# Fitting a minibinder to 5-formyltetrahydrofolate cyclo-ligase

The surface this binder covers runs from an exposed helix of the target across neighboring loops and strands, mixing nonpolar side chains with several arginines. The target is 5-formyltetrahydrofolate cyclo-ligase from an unclassified Candidatus Kentron, and the 69-residue minibinder meets it with two helices and a short tail.

Target sequence: MSLPRKSDLRSQIRHQRQGLPHPVRVMCARRLATNLANSPLFRRSKRIACFFPQDGEIDLTRSFPRLFSMGKDAYLPVLHGKKLWFLPFGANIPLTRNKYGIPEPKLAPHLRCAPQGLDLVLAPLVAFDPAGNRLGMGGGYYDRTFAYLLHRRVLRKPVLIGVAYGFQQVAALPANPWDVPLDGIVTEEGWRHIRQPPLAANGK

Starting binder: GREARLRSYLAQALPLVAELRRLRIRAERMAAAGPGGASPEDVADNQRRDDEADEQFRRILAEQVATLP

Computed backbone of the complex, before any changes:
């Protein structure tokens, strides 16, 4: 009874995010890009899913030049049914907007990378807790797309990393059995590794 | 139209990605050279050029995204 509802928490954090001064957003985006590029996980990952920030999310696009210049195979999520497809993304890839106004690669479906083929997924969120639980926008796309990770016991790919501002951390979030936990979080302040079951990609 | 905007974007974006790749490789070589290799001034110049190209790419990408329907 004492914990806020998920919808109230979404509204509170989204409001706080949207109130950030522009210089703070720029500084945080630069720090995030540095924290990603310097990490061993990022450096050894080849196939990386990223995203375009929406609704005041920390600006991951500051990391895109490094994705490309470091020779990563970048992907963007594309809505397909109740799940996500991951289509190639690069400087030469045409974009379109989906029904929610989010940029997607305008490419043929056969070019998609299966979720199991990705090494690292950089996932957006509204809130996260120290246990790796996350609160998204409520569509459930990441949970449904990566549900197989709940049932795999060996060679689990990809590593799921939440991307957020540090202030988006809360003390605790309720977790359902079908929620797919994060393996870690990266913010402008650095990495926050999760104590949840180890996944194969980075040795932790 | 859309085709012309895409061509203009590509004419700007692709050289910047190539430049960023060259600058990153140069930085890695400087780091690997050990003591007495690259001067601090060369390292700083390379980082400055990398920062400038990085920001320019971000700007043209943001502009391209802003013009999507």
């Amino acid at each position: 009874m004492s914990l806020p509802r998920k919808s109230d928490l979404r509204s509170q954090i989204r409001h706080q995010r949207q109130g950030l001064p522009h210089p703070v957003r720029v500084m945080c985006a630069r720090r995030l890009a540095t924290n990603l590029a310097n990490s061993p996980l990022f450096r050894r990952s080849k196939r990386i899913a990223c995203f375009f920030p929406q609704d005041g999310e920390i600006d991951l696009t500051r990391s895109f030049p490094r994705l490309f210049s470091m020779g990563k195979d970048a992907y963007l999520p594309v809505l397909h049914g109740k799940k996500l497809w991951f289509l190639p993304f690069g400087a030469n890839i045409p974009l379109t907007r989906n029904k929610y106004g989010i940029p997607e690669p305008k490419l043929a479906p056969h070019l998609r990378c299966a979720p199991q083929g990705l090494d690292l997924v950089l996932a957006p969120l509204v809130a996260f807790d120290p246990a790796g639980n996350r609160l998204g926008m409520g569509g459930g796309y990441y949970d449904r797309t990566f549900a197989y990770l709940l049932h795999r016991r060996v060679l689990r790919k990809p590593v799921l990393i939440g991307v957020a501002y540090g202030f988006q951390q809360v003390a605790a979030l309720p977790a359902n059995p079908w929620d797919v936990p994060l393996d870690g979080i990266v913010t402008e302040e650095g990495w926050r590794h999760i104590r949840q079951p180890p996944l194969a990609a980075n040795g932790k | 139209g859309r085709e012309a905007r895409l061509r203009s974007y590509l004419a700007q974006a692709l050289p910047l990605v190539a430049e960023l790749r060259r600058l990153r490789i140069r930085a890695e070589r400087m780091a690997a050279a050990g003591p007495g290799g690259a001067s601090p001034e060369d390292v700083a110049d390379n980082q400055r050029r990398d920062d400038e190209a990085d920001e320019q790419f971000r700007r043209i990408l943001a502009e391209q995204v802003a013009t999507l329907p």

None of these binders has been made or assayed, so all structures and outcomes are computed. Each candidate is compared with the current lead, which is initially the starting binder.

## The tail and the first helix

What does P69L do at the tip of the binder's tail?

Prediction: A large loss of computed affinity. The proline only grazes target R97, yet with leucine the binder cannot be placed reliably. So faint a contact does not explain the loss, and proline stays.

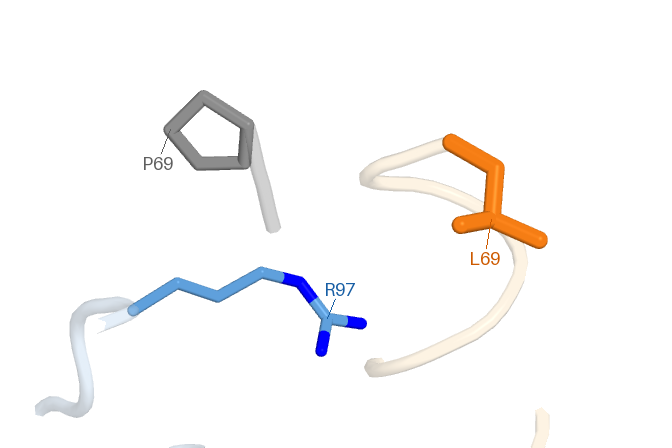
P69L beside target R97, overlaid on the earlier pose, with the old side chain gray, the new one orange and the target blue. These views use one predicted model apiece and draw its polar contacts as dashes; the description keeps to bonds found in a majority of the models.

How does V17K fare, midway along the binder's first helix?

Prediction: It is computed to be highly unfavorable. Valine rests against target F68, whereas the lysine candidate has no dependable placement. Burying a charge beside that ring probably costs too much.

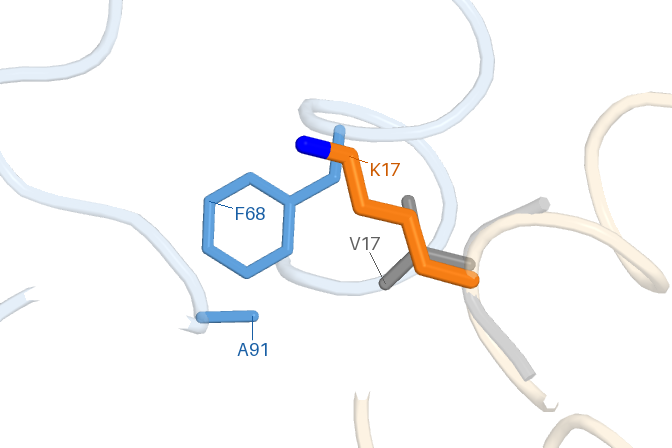
V17K with target F68 and A91.

Farther along that helix, what follows from R24E?

Prediction: Modelled affinity decreases sharply. Arginine touches target S69 and M70 and hydrogen-bonds to the S69 backbone. With glutamate the binding arrangement is uncertain, perhaps because an acid sits poorly near backbone carbonyl oxygens. The starting binder remains the current lead.

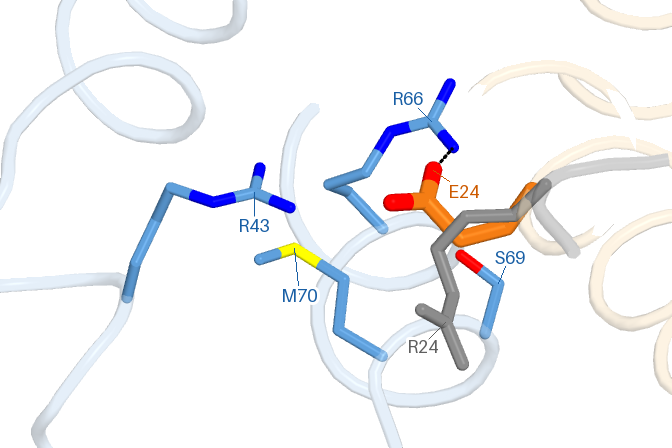
R24E among target R43, R66, S69 and M70.

## Along the second helix

What happens when D54E lengthens an acidic side chain on the binder's second helix?

Prediction: A gain in computed affinity. Glutamate keeps aspartate's contact with target P65 and adds a salt bridge to target R66. The extra methylene plausibly brings the charges within reach. This candidate becomes the current lead.

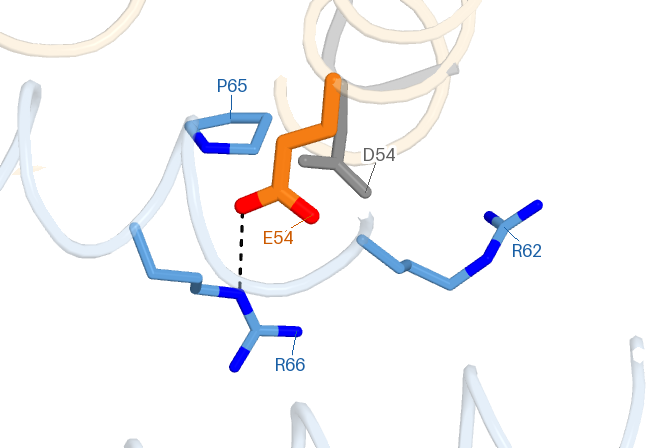
D54E with target R62, P65 and R66.

Near the end of that helix, how much does V65T matter?

Prediction: It is expected to be very harmful. Valine lies against target F52, and its backbone hydrogen-bonds to target R97. Threonine is similar in shape but yields no trustworthy complex, suggesting that a hydroxyl is unwelcome at this nonpolar contact.

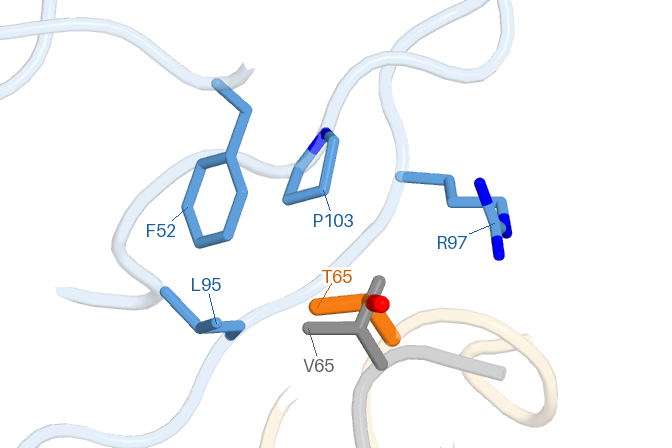
V65T with target F52, L95, R97 and P103.

## Across both helices

What comes of L10R, early in the binder's first helix?

Prediction: Computed affinity is about the same. Arginine touches target N92 as leucine does, while side-chain contact with target A91 passes from binder F57 to binder Y9. The current lead keeps leucine.

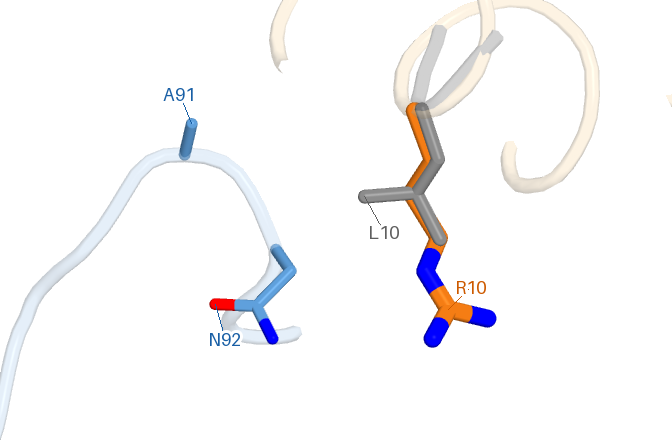
L10R beside target A91 and N92.

And the same exchange farther along the helix, L20R?

Prediction: A large loss in modelled binding. Leucine sits against target P65, and the arginine candidate finds no convincing fit. The proline ring offers nothing to pair with a charge, which may be why leucine suits it better.

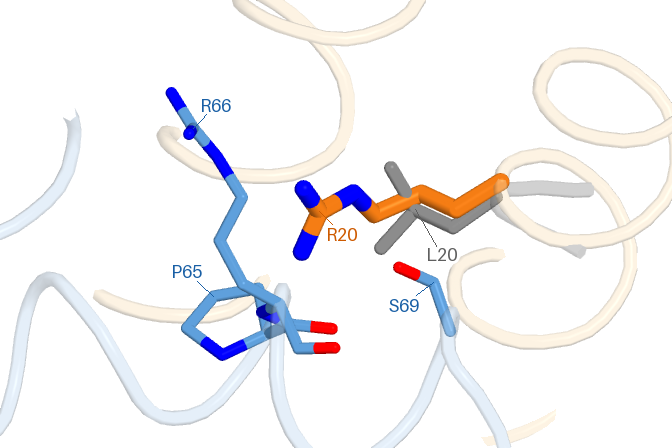
L20R overlaid on the earlier pose, with target P65, R66 and S69.

What is the effect of A66Y, at the end of the binder's second helix?

Prediction: It is computed to be strongly unfavorable. Alanine and tyrosine both merely brush target R97, so the contacts leave this result unexplained. Alanine is retained.

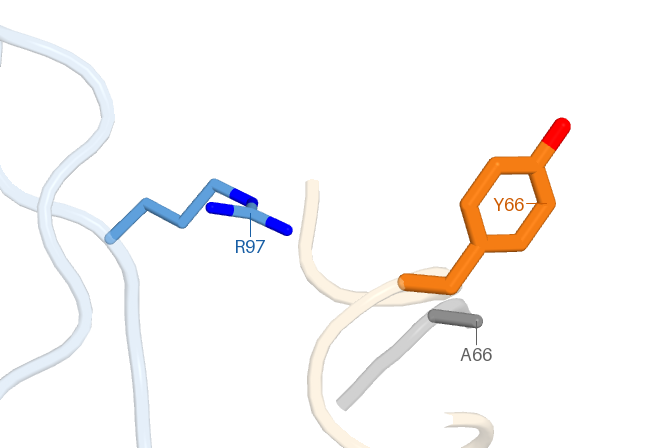
A66Y near target R97.

How does exchanging rings with F57H affect the binder's second helix?

Prediction: Expected affinity decreases steeply. Phenylalanine spans target P65, F68 and A91, while histidine leaves the binder's position in doubt. A smaller, more polar ring probably covers this hydrophobic patch poorly.

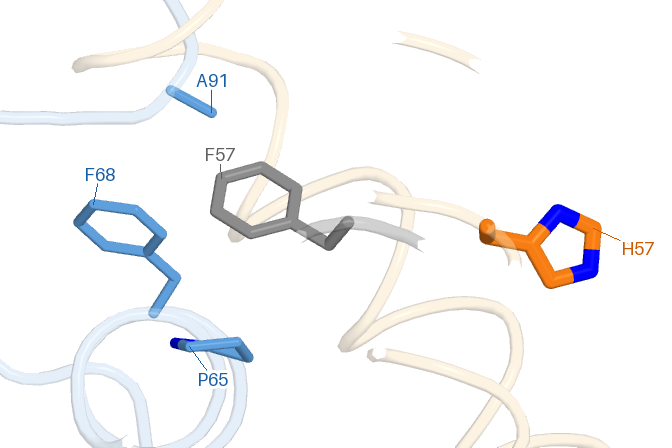
F57H overlaid on the earlier pose, with target P65, F68 and A91.

Back on the binder's first helix, what does R24H bring?

Prediction: It is computed to be favorable. In the current lead, arginine touches only target M70, whereas histidine meets both S69 and M70. Binder L20 also gains contact with target S69, and binder R21 loses a hydrogen bond to the backbone of target F68. Taken with the glutamate result, this suggests that the position needs no positive charge and suits a compact, largely neutral ring. R24H is carried forward with D54E.

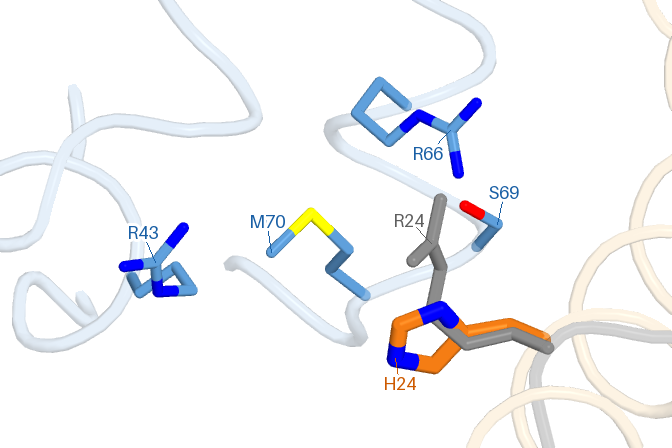
R24H among target R43, R66, S69 and M70.

With that histidine in the binder, how does L10R behave?

Prediction: Again it is computed to be harmless, with no clear gain. Arginine keeps the contact with target N92 and now hydrogen-bonds to it, but that bond may simply replace one to water. Leucine stays.

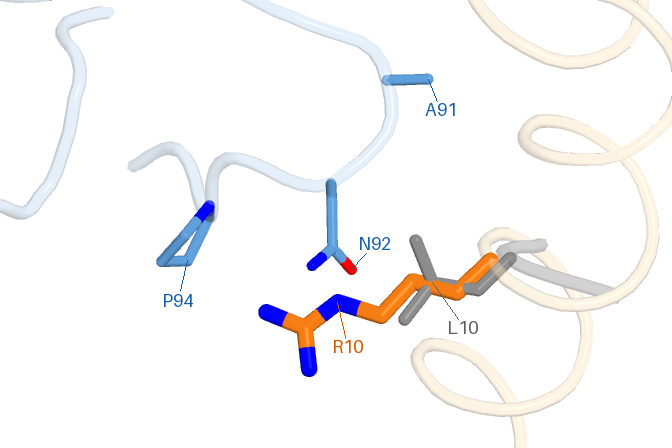
L10R with target A91, N92 and P94.

## The middle of the second helix

What happens when L61A shortens a side chain on the binder's second helix?

Prediction: Modelled affinity decreases. Leucine reaches target F52 and F64, but alanine makes no lasting contact, and binder L20 also loses touch with target P65. Leucine's bulk appears to fill useful space, and it is kept.

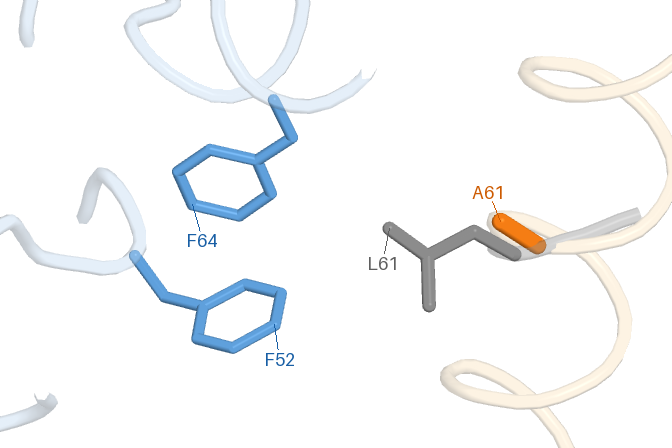
L61A with target F52 and F64.

Two turns earlier, what does the charge reversal E54K do?

Prediction: It is expected to be severely harmful. Glutamate touches target P65 and pairs with target R66, while the lysine candidate cannot be positioned with confidence. Repulsion from that arginine would fit the order seen here: glutamate, then the shorter aspartate, then lysine.

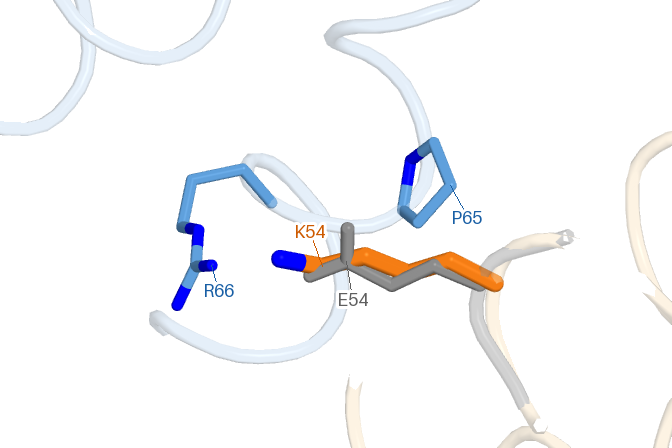
E54K overlaid on the earlier pose, with target P65 and R66.

Between those binder positions, how does R58V fare?

Prediction: Computed affinity increases. The binder's arginine lies against target R62, bringing two positive charges together. Valine keeps that contact and adds target P65, so relief of repulsion and better nonpolar packing may both contribute. This candidate is now the current lead.

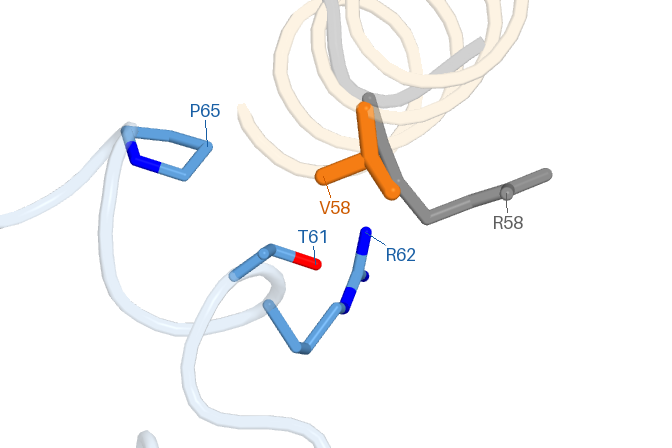
R58V with target T61, R62 and P65.

What about D50F, earlier in the same binder helix?

Prediction: It is modelled as helpful. Aspartate scarcely reaches target R66, whereas phenylalanine lies against both R66 and S69, although binder L20 gives up its contact with target S69. A broad ring seems to offer more here than an acid that forms no salt bridge. The substitution is kept.

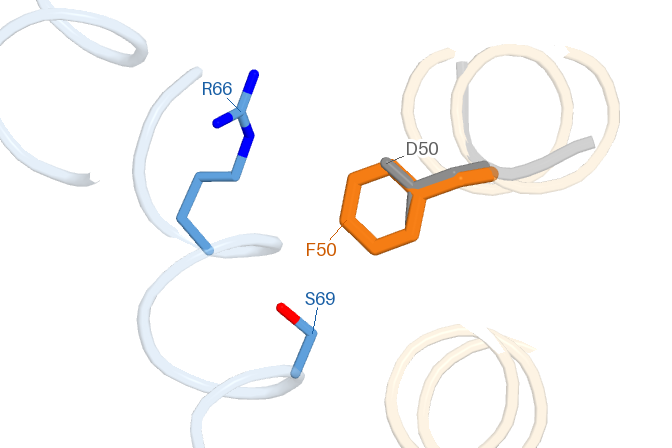
D50F beside target R66 and S69.

## The whole interface

The best design of the series carries R24H/D50F/D54E/R58V. It shows a large predicted gain over the start, and its interface is modelled with confidence.

Final binder: GREARLRSYLAQALPLVAELRRLHIRAERMAAAGPGGASPEDVADNQRRFDEAEEQFVRILAEQVATLP

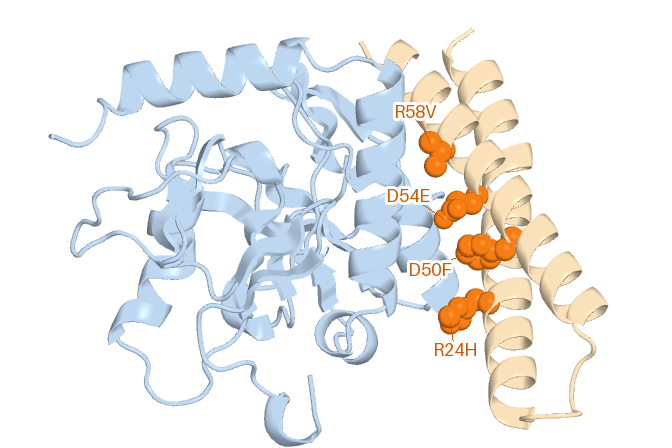
The final complex, with the target pale blue, the binder pale orange and the side chains that differ from the start as orange spheres.

The predictions favor a nonpolar core on the binder: V17, L20 and F57 over target P65 and F68, with L61 and V65 against target F64 and F52. Around it, they favor a long acid at binder position 54 to reach target R66, a small nonpolar side chain at 58 beside target R62, and rings at 24 and 50 near target S69. Binder position 10 accepts leucine or arginine. The final model also pairs binder E28 with target R43 and binder E55 with target R30 and R62, and sets binder L68 against the target's strands, though no candidate tests these contacts.

The predictions disfavor charge, added polarity or lost bulk in the core, positive side chains facing target R62 or R66, and glutamate at binder position 24. They also favor keeping binder A66 and P69, where the substitutions tried bring large computed losses even though both residues hardly meet the target.